# Varying a nanobody against a bacterial lipocalin-like protein

An arginine sits in a loop of the target, a bacterial lipocalin-like domain-containing protein, offering a binder a positive charge, a long side chain and a stretch of backbone. The site also takes in several prolines and a short helix bearing a phenylalanine. All structures and binding outcomes here are computed from predicted interfaces rather than measured.

Target sequence: MNQASIQGSWTHSFEEDQGDVQVYRPTHSFAFPPARGRDTLEFGEGGELIKQVPGPDDRPRSLRGNWTALGMNRFRLEGTMDAPGQVIEVVEQTTSVLKIRKI

Starting nanobody: QVQLQESGGGLVQPGGSLRLSCAASGFTFSDYAMYWVRQAPEKGLEWVSTILEFTGSTYYKDSVKGRFTVSRDNAKNTLYLQMNSLKPEDAAQYYCAANVFRGGWSFNYRGQGTQVTVSS

The two are predicted to dock like this:
């Protein structure tokens, strides 16, 4: 896991969620089942975070924020609607899957 | 409190049929897309089928198209999966589910499942 970066665009494959673990798949290469909308996390090189969420009228909404590595597979996501931010733990990460737990 | 309860699973021979039901309560059923997922032993969850809340449009995993039919009865808060021409690879625990998006995060509700076994 240490050399695999969480950088990139990851879209929630909520059909695969189990317990408190949420499963994300690469936005551009995974064949997502049809859904009304999906949340997306984009982790940029400079610590930029773009979170896309379904809007109230199915209009997508982008929220710009930051992500910071905390060590031990933990990251702080800030600048969204949640203050003081959300910490996540990466449970599994490969080129094809990102599994996270909110803590 | 949201509750989803699957039923209708059982043992069937290859080529047979089963109809799964999912009773829903604790939320406004007609407002949400519903879907079926399945899990074979020691495997991950696999999407099977989705039915949308407004249009009633249905979608299927390629391997079940033409064999499975998803439907819903909003008056009875019930989701169905008609499974025809069952194959051994369809054996799994089947779950019905709804995904609700609130406050910038999605919440996924899934029942306890019903077992489908296909054996010759």
């Amino acid at each position: 896991m240490n050399q695999a970066s969480i950088q990139g665009s990851w879209t929630h494959s909520f059909e695969e969620d189990q317990g408190d673990v949420q499963v994300y798949r690469p936005t551009h290469s995974f064949a997502f089942p049809p859904a009304r909308g999906r949340d997306t996390l984009e982790f940029g090189e400079g610590g930029e975070l773009i979170k896309q969420v379904p809007g109230p009228d199915d209009r997508p909404r982008s929220l710009r924020g930051n992500w910071t590595a905390l060590g031990m597979n933990r990251f702080r996501l800030e600048g969204t609607m949640d203050a003081p931010g959300q910490v996540i733990e990466v449970v599994e990460q490969t080129t094809s899957v990102l599994k996270i737990r909110k803590i | 409190q949201v509750q989803l309860q699957e039923s209708g699973g059982g043992l069937v021979q290859p080529g047979g049929s089963l109809r799964l039901s999912c009773a829903a309560s604790g939320f406004t059923f007609s407002d949400y897309a519903m879907y079926w997922v399945r899990q074979a032993p020691e495997k991950g969850l696999e999407w099977v089928s989705t039915i949308l809340e407004f249009t009633g449009s249905t979608y299927y995993k390629d391997s079940v198209k033409g064999r499975f039919t998803v439907s819903r009865d909003n008056a009875k808060n019930t989701l169905y999966l008609q499974m025809n021409s069952l194959k051994p690879e369809d054996a799994a625990q089947y779950y019905c589910a709804a995904n609700v998006f609130r406050g910038g995060w999605s919440f996924n509700y899934r029942g306890q499942g019903t077992q489908v076994t296909v054996s010759s």

Residues are numbered sequentially along each chain, not by an antibody scheme. Every change is in the nanobody, and each mutant is built on the best design so far.

1. E53Q+G103A changes Glu53 in CDR2, which forms a salt bridge with target Arg36, and Gly103 in CDR3, which grazes target Asp82. A large impairment of binding is predicted. No reliable pose emerges; losing the charge pair is a plausible cause, but the alanine may also contribute.

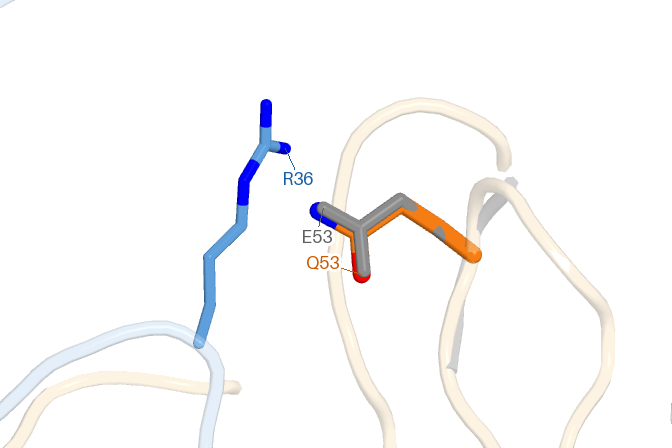
E53Q overlaid on the earlier pose beside target Arg36, with the old side chain gray, the new one orange and the target blue. Only one of the repeated predictions is pictured each time, with dashes for its possible hydrogen bonds; a bond that most other predictions lack is treated as absent in the text.

2. E53Q+S106L removes the same charge and replaces CDR3 Ser106, which lightly touches target His12, Gln22 and Asp39. Against the starting design, this mutant ranks far lower for predicted binding. It cannot be placed with confidence, and suspicion falls on the shared E53Q, although neither mutant isolates it.

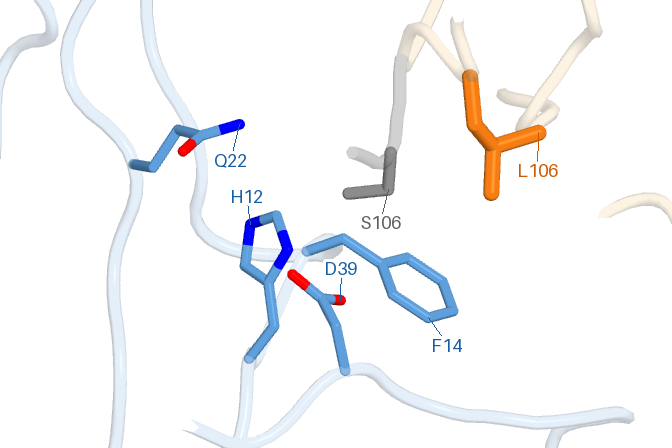
S106L overlaid on the earlier pose, with target His12, Phe14, Gln22 and Asp39.

3. W105E puts an acid in place of CDR3 Trp105, which rests against target Lys102. Modelled association is favored over the starting design, and the change is carried forward. Glu105 forms salt bridges with target Lys51 and Lys102, which probably outweigh repulsion from nearby Asp82. Elsewhere, binder Asn108 gains packing against target Phe14, while binder Phe54 leaves target Arg36.

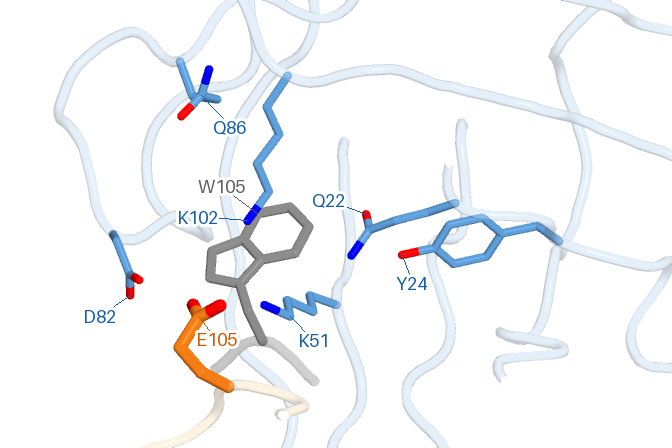
W105E with target Lys51, Asp82 and Lys102.

4. T50R+Y59W enlarges two CDR2 residues at target Pro34: Thr50, which brushes it, and Tyr59, which lies against it. The mutant is predicted to bind far less tightly than the best design so far. There is no dependable structure to inspect, but either larger side chain could crowd the proline loop.

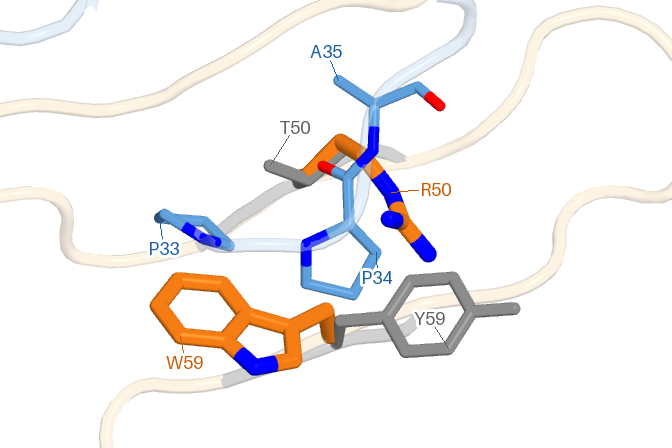
T50R+Y59W overlaid on the earlier pose, with target Pro33, Pro34 and Ala35.

5. N99L+F101S alters CDR3, where Asn99 touches target Phe14 and Phe101 covers target Gly37, Arg38, Asp39 and Pro54. Computed binding deteriorates sharply. The pose is uncertain; serine probably cannot replace the ring's broad contact, and the loss of the asparagine amide may matter too.

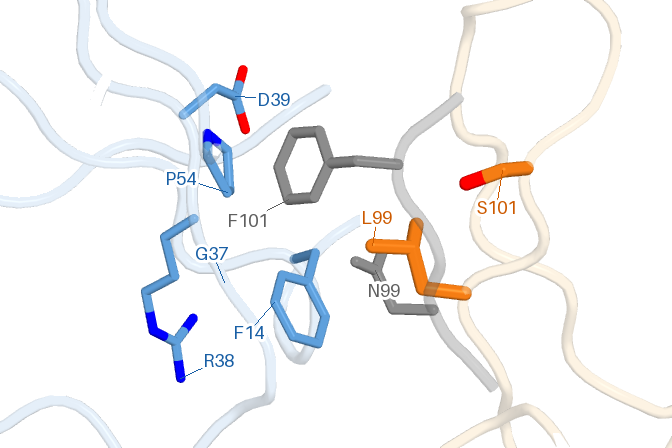
N99L+F101S overlaid on the earlier pose, with target Phe14, Gly37, Arg38, Asp39 and Pro54.

6. F101L+S106R swaps that same ring for leucine and replaces Ser106, which skims target His12 and Asp39. The prediction is a probable impairment. Arg106 hydrogen-bonds to the backbone of target Arg36 and Gly37, but Leu101 finds no lasting contact and binder Glu105 loses its bridge to target Lys51. The new bonds apparently do not repay the losses.

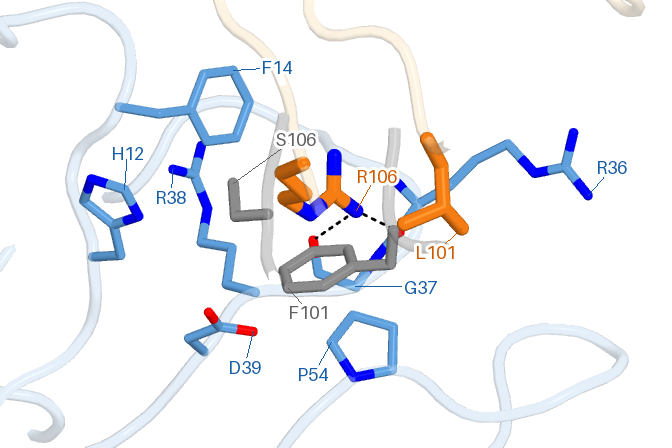
F101L+S106R with target Arg36, Gly37, Asp39 and Pro54.

7. N99F+E105I makes two polar residues hydrophobic: Asn99, beside target Phe14, and Glu105, paired with target Lys51 and Lys102. The mutant ranks far below the best design so far for predicted binding. No convincing pose is found. Isoleucine cannot form salt bridges and phenylalanine may be too bulky, but their effects cannot be separated.

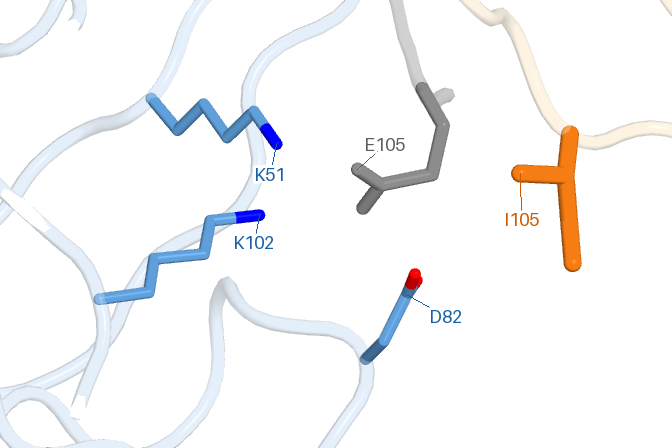
E105I overlaid on the earlier pose, with target Lys51, Asp82 and Lys102.

8. S106Y+N108Y replaces the loosely engaged Ser106 along with CDR3 Asn108, which packs against target Phe14 and bonds to its backbone. Modelled association is favored over the best design so far, and both changes are kept. Tyr106 lies against target Gly37 and Pro54 and hydrogen-bonds to the backbone of Gly55 and Pro56, while Tyr108 retains the packing on target Phe14. Binder Tyr35 and Thr50 gain bonds to the target backbone at Arg36 and Pro34, respectively, suggesting that the pair seats the whole nanobody better.

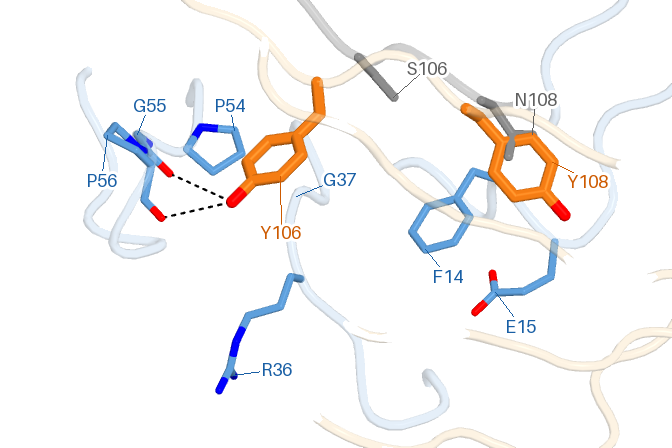
S106Y+N108Y with target Phe14, Gly37, Pro54, Gly55 and Pro56.

9. F101E+Y108K puts charges in place of Phe101, now against target Gly55 and Pro56, and Tyr108, against target Phe14. The mutant is expected to bind far less tightly. Its placement is unreliable, but these largely nonpolar patches probably offer charged groups little in return for shedding water.

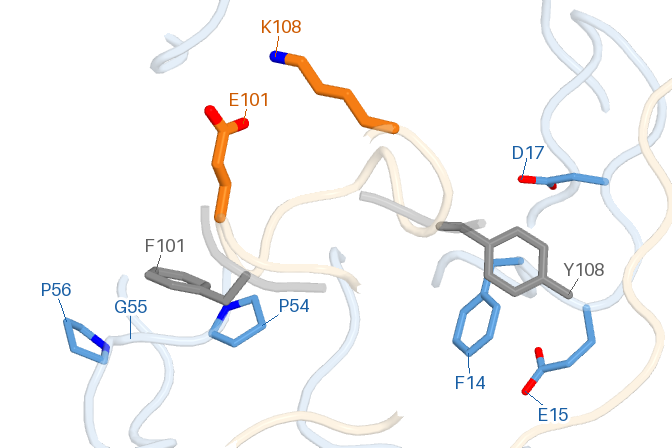
F101E+Y108K with target Phe14, Asp17, Gly55 and Pro56.

10. Y106S+Y108D removes the tyrosine on target Gly37 and Pro54 and the one on target Phe14. Computed binding deteriorates greatly, and no clear pose remains. Lost ring packing is a likely reason, and the aspartate may also be repelled by target Glu15 and Asp17.

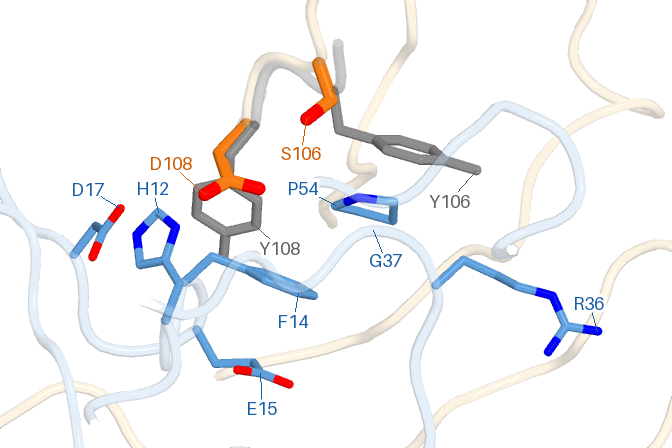
Y106S+Y108D overlaid on the earlier pose, with target Phe14, Glu15, Asp17, Gly37 and Pro54.

11. F101T+Y108V substitutes small branched residues for the rings touching target Gly55, Pro56 and Phe14. A severe impairment is predicted, with no trustworthy pose. Neither new residue is charged, which suggests that size and shape matter at one or both positions.

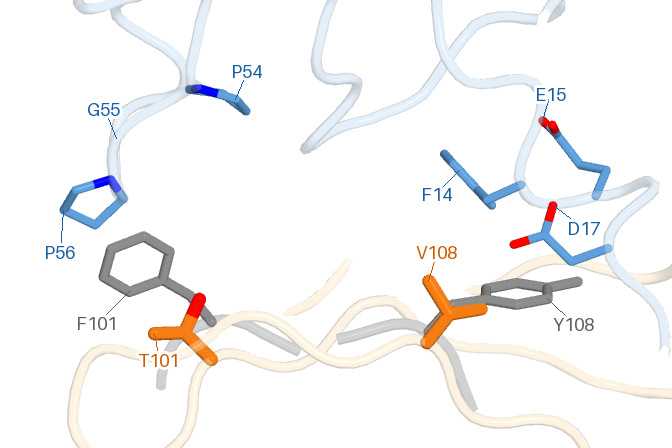
F101T+Y108V overlaid on the earlier pose, with target Phe14, Gly55 and Pro56.

12. F101Y adds a hydroxyl to the ring resting on target Gly55 and Pro56. The mutant ranks about equally with the best design so far for predicted binding and is not adopted. Tyr101 makes the same contacts, so the ring seems to do the work.

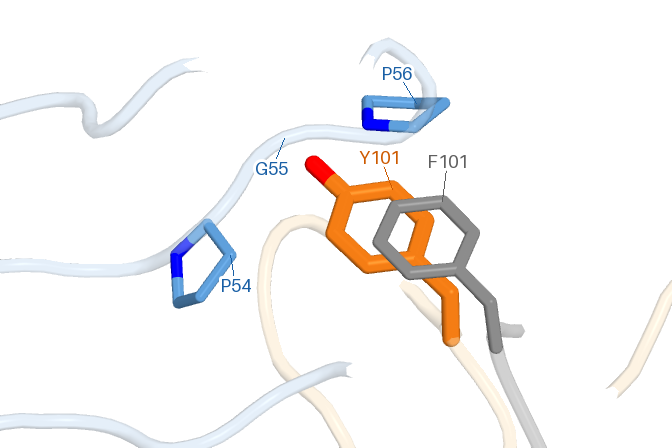
F101Y with target Pro54, Gly55 and Pro56.

13. T50M+Y106E changes Thr50, bonded to the backbone of target Pro34, and Tyr106, which spans target Gly37 and Pro54 through Pro56. Modelled association is strongly disfavored. The pose is unresolved, but methionine lacks threonine's hydroxyl and glutamate lacks a flat packing face, so either could be responsible.

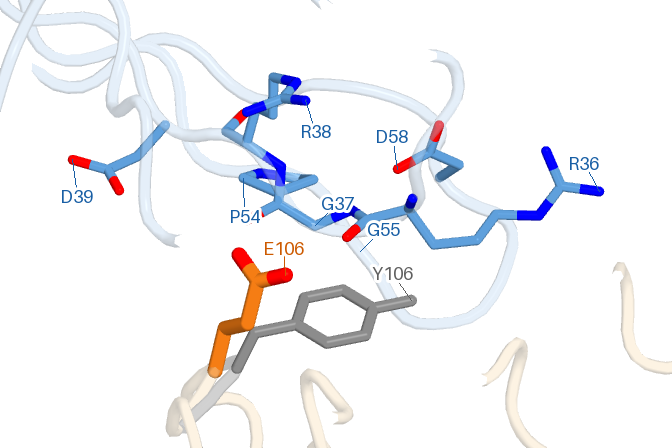
Y106E overlaid on the earlier pose, with target Gly37, Asp39, Pro54 and Asp58.

14. L52D+N99L replaces CDR2 Leu52, which leans on target Arg36, and Asn99, which touches target Phe14 and now bonds to the backbone of Arg36 and Gly37. The mutant is predicted to bind far less tightly. Asp52 makes no stable contact despite the arginine's opposite charge. Leu99 still touches target Phe14 but loses both backbone bonds, so each change probably removes something useful.

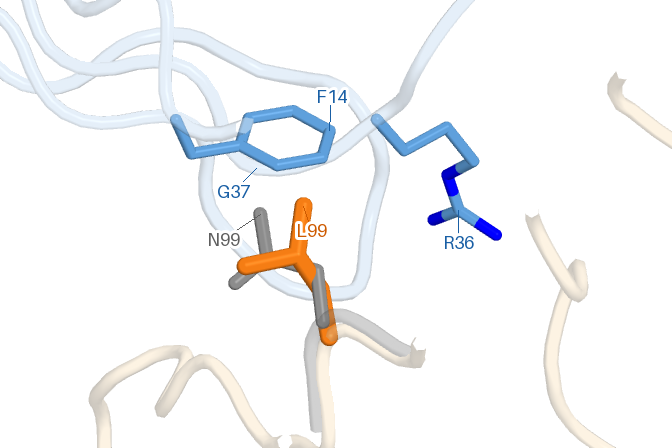
N99L with target Phe14, Arg36 and Gly37.

15. F101Y+Y106W alters the ring on target Gly55 and Pro56 and enlarges the one on target Gly37 and Pro54. Computed binding improves, and both changes are carried forward. Tyr101 keeps the old contacts, while Trp106 packs against target Arg36, Gly37 and Pro56 and hydrogen-bonds to the backbone of Pro54. Since F101Y alone makes little difference, the gain likely comes from tryptophan's broad ring and its NH donor.

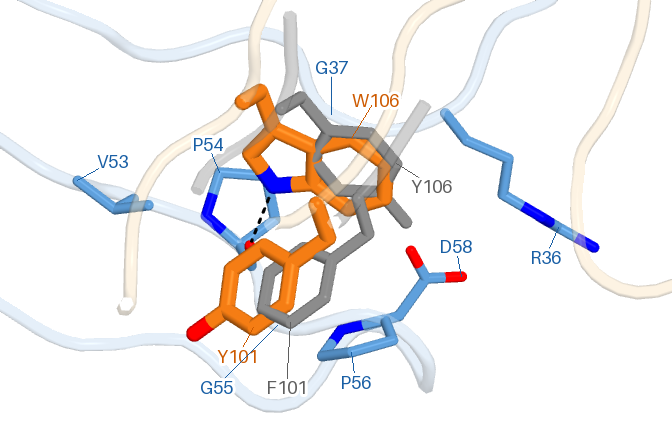
F101Y+Y106W with target Arg36, Gly37, Pro54, Gly55 and Pro56.

16. W106N puts a small amide in place of the ring lying across target Arg36, Gly37 and Pro56. The prediction is a large impairment, with no credible pose. Asparagine can also donate a hydrogen bond, so this single change suggests that reach and packing area matter here.

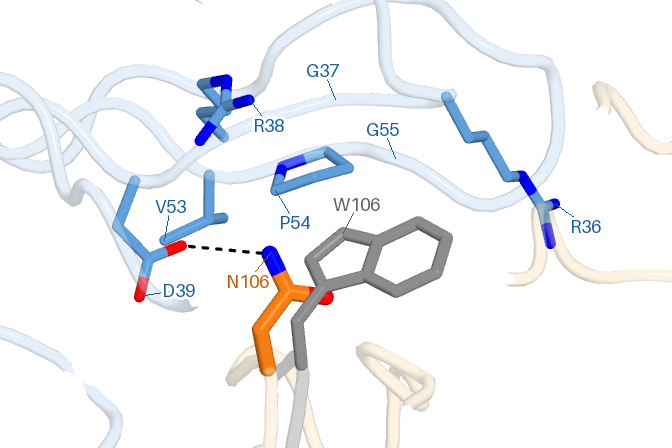
W106N overlaid on the earlier pose, with target Arg36, Gly37 and Pro54.

17. T50W greatly enlarges Thr50, which bonds to the backbone of target Pro34. Against the best design so far, the mutant ranks far lower for predicted binding. Trp50 keeps a bond there and adds packing on target Pro34 and Ala35. However, binder Trp47 loses its contact with that proline, and binder Tyr35 and Asn99 lose bonds to target Arg36 and Gly37, respectively. The added bulk probably unseats its neighbors.

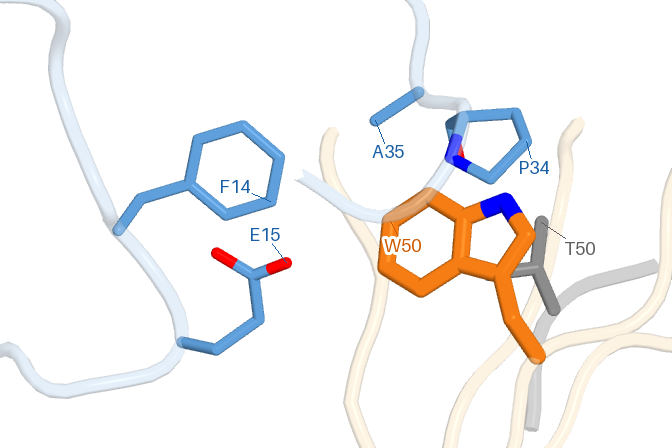
T50W with target Phe14, Glu15, Pro34 and Ala35.

The best design overall is mutant 15, which carries F101Y+W105E+S106W+N108Y relative to the start. It ranks far above the start for predicted binding, and its interface is modelled with confidence.

Final nanobody: QVQLQESGGGLVQPGGSLRLSCAASGFTFSDYAMYWVRQAPEKGLEWVSTILEFTGSTYYKDSVKGRFTVSRDNAKNTLYLQMNSLKPEDAAQYYCAANVYRGGEWFYYRGQGTQVTVSS

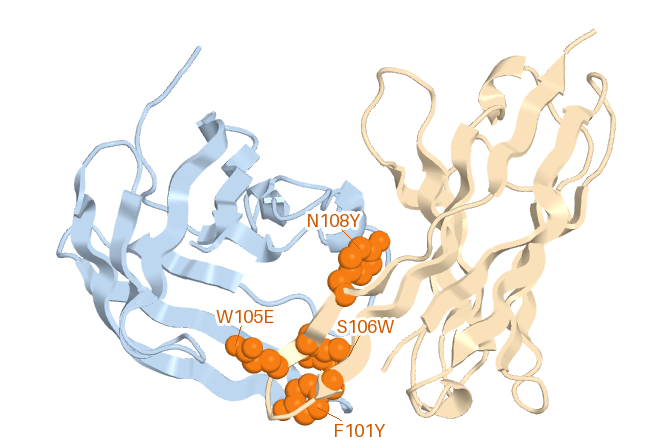
The final complex, with the target pale blue, the binder pale orange and the side chains that differ from the start as orange spheres.

The predictions favor aromatic rings in CDR3: tryptophan at 106 between the target's Arg36 loop and Pro56, phenylalanine or tyrosine at 101 over target Gly55 and Pro56, and tyrosine at 108 against target Phe14, though 108 is never varied alone. Glutamate is preferred to tryptophan at 105, but its lysine salt bridges are absent from the final model, leaving its role there uncertain.

Around target Arg36, the favored binder keeps Glu53 for the charge, Leu52 for packing, and Tyr35 and Asn99 for backbone hydrogen bonds, with a compact Thr50 bonding to target Pro34. Framework residues Val37, Gln39, Leu45, Trp47 and Arg110, none of them varied, meet the target from Glu15 to Gln18. The predictions argue against trading the CDR3 rings for small or charged side chains, making position 99 hydrophobic, or adding bulk at 50, where extra contacts come at the expense of established ones.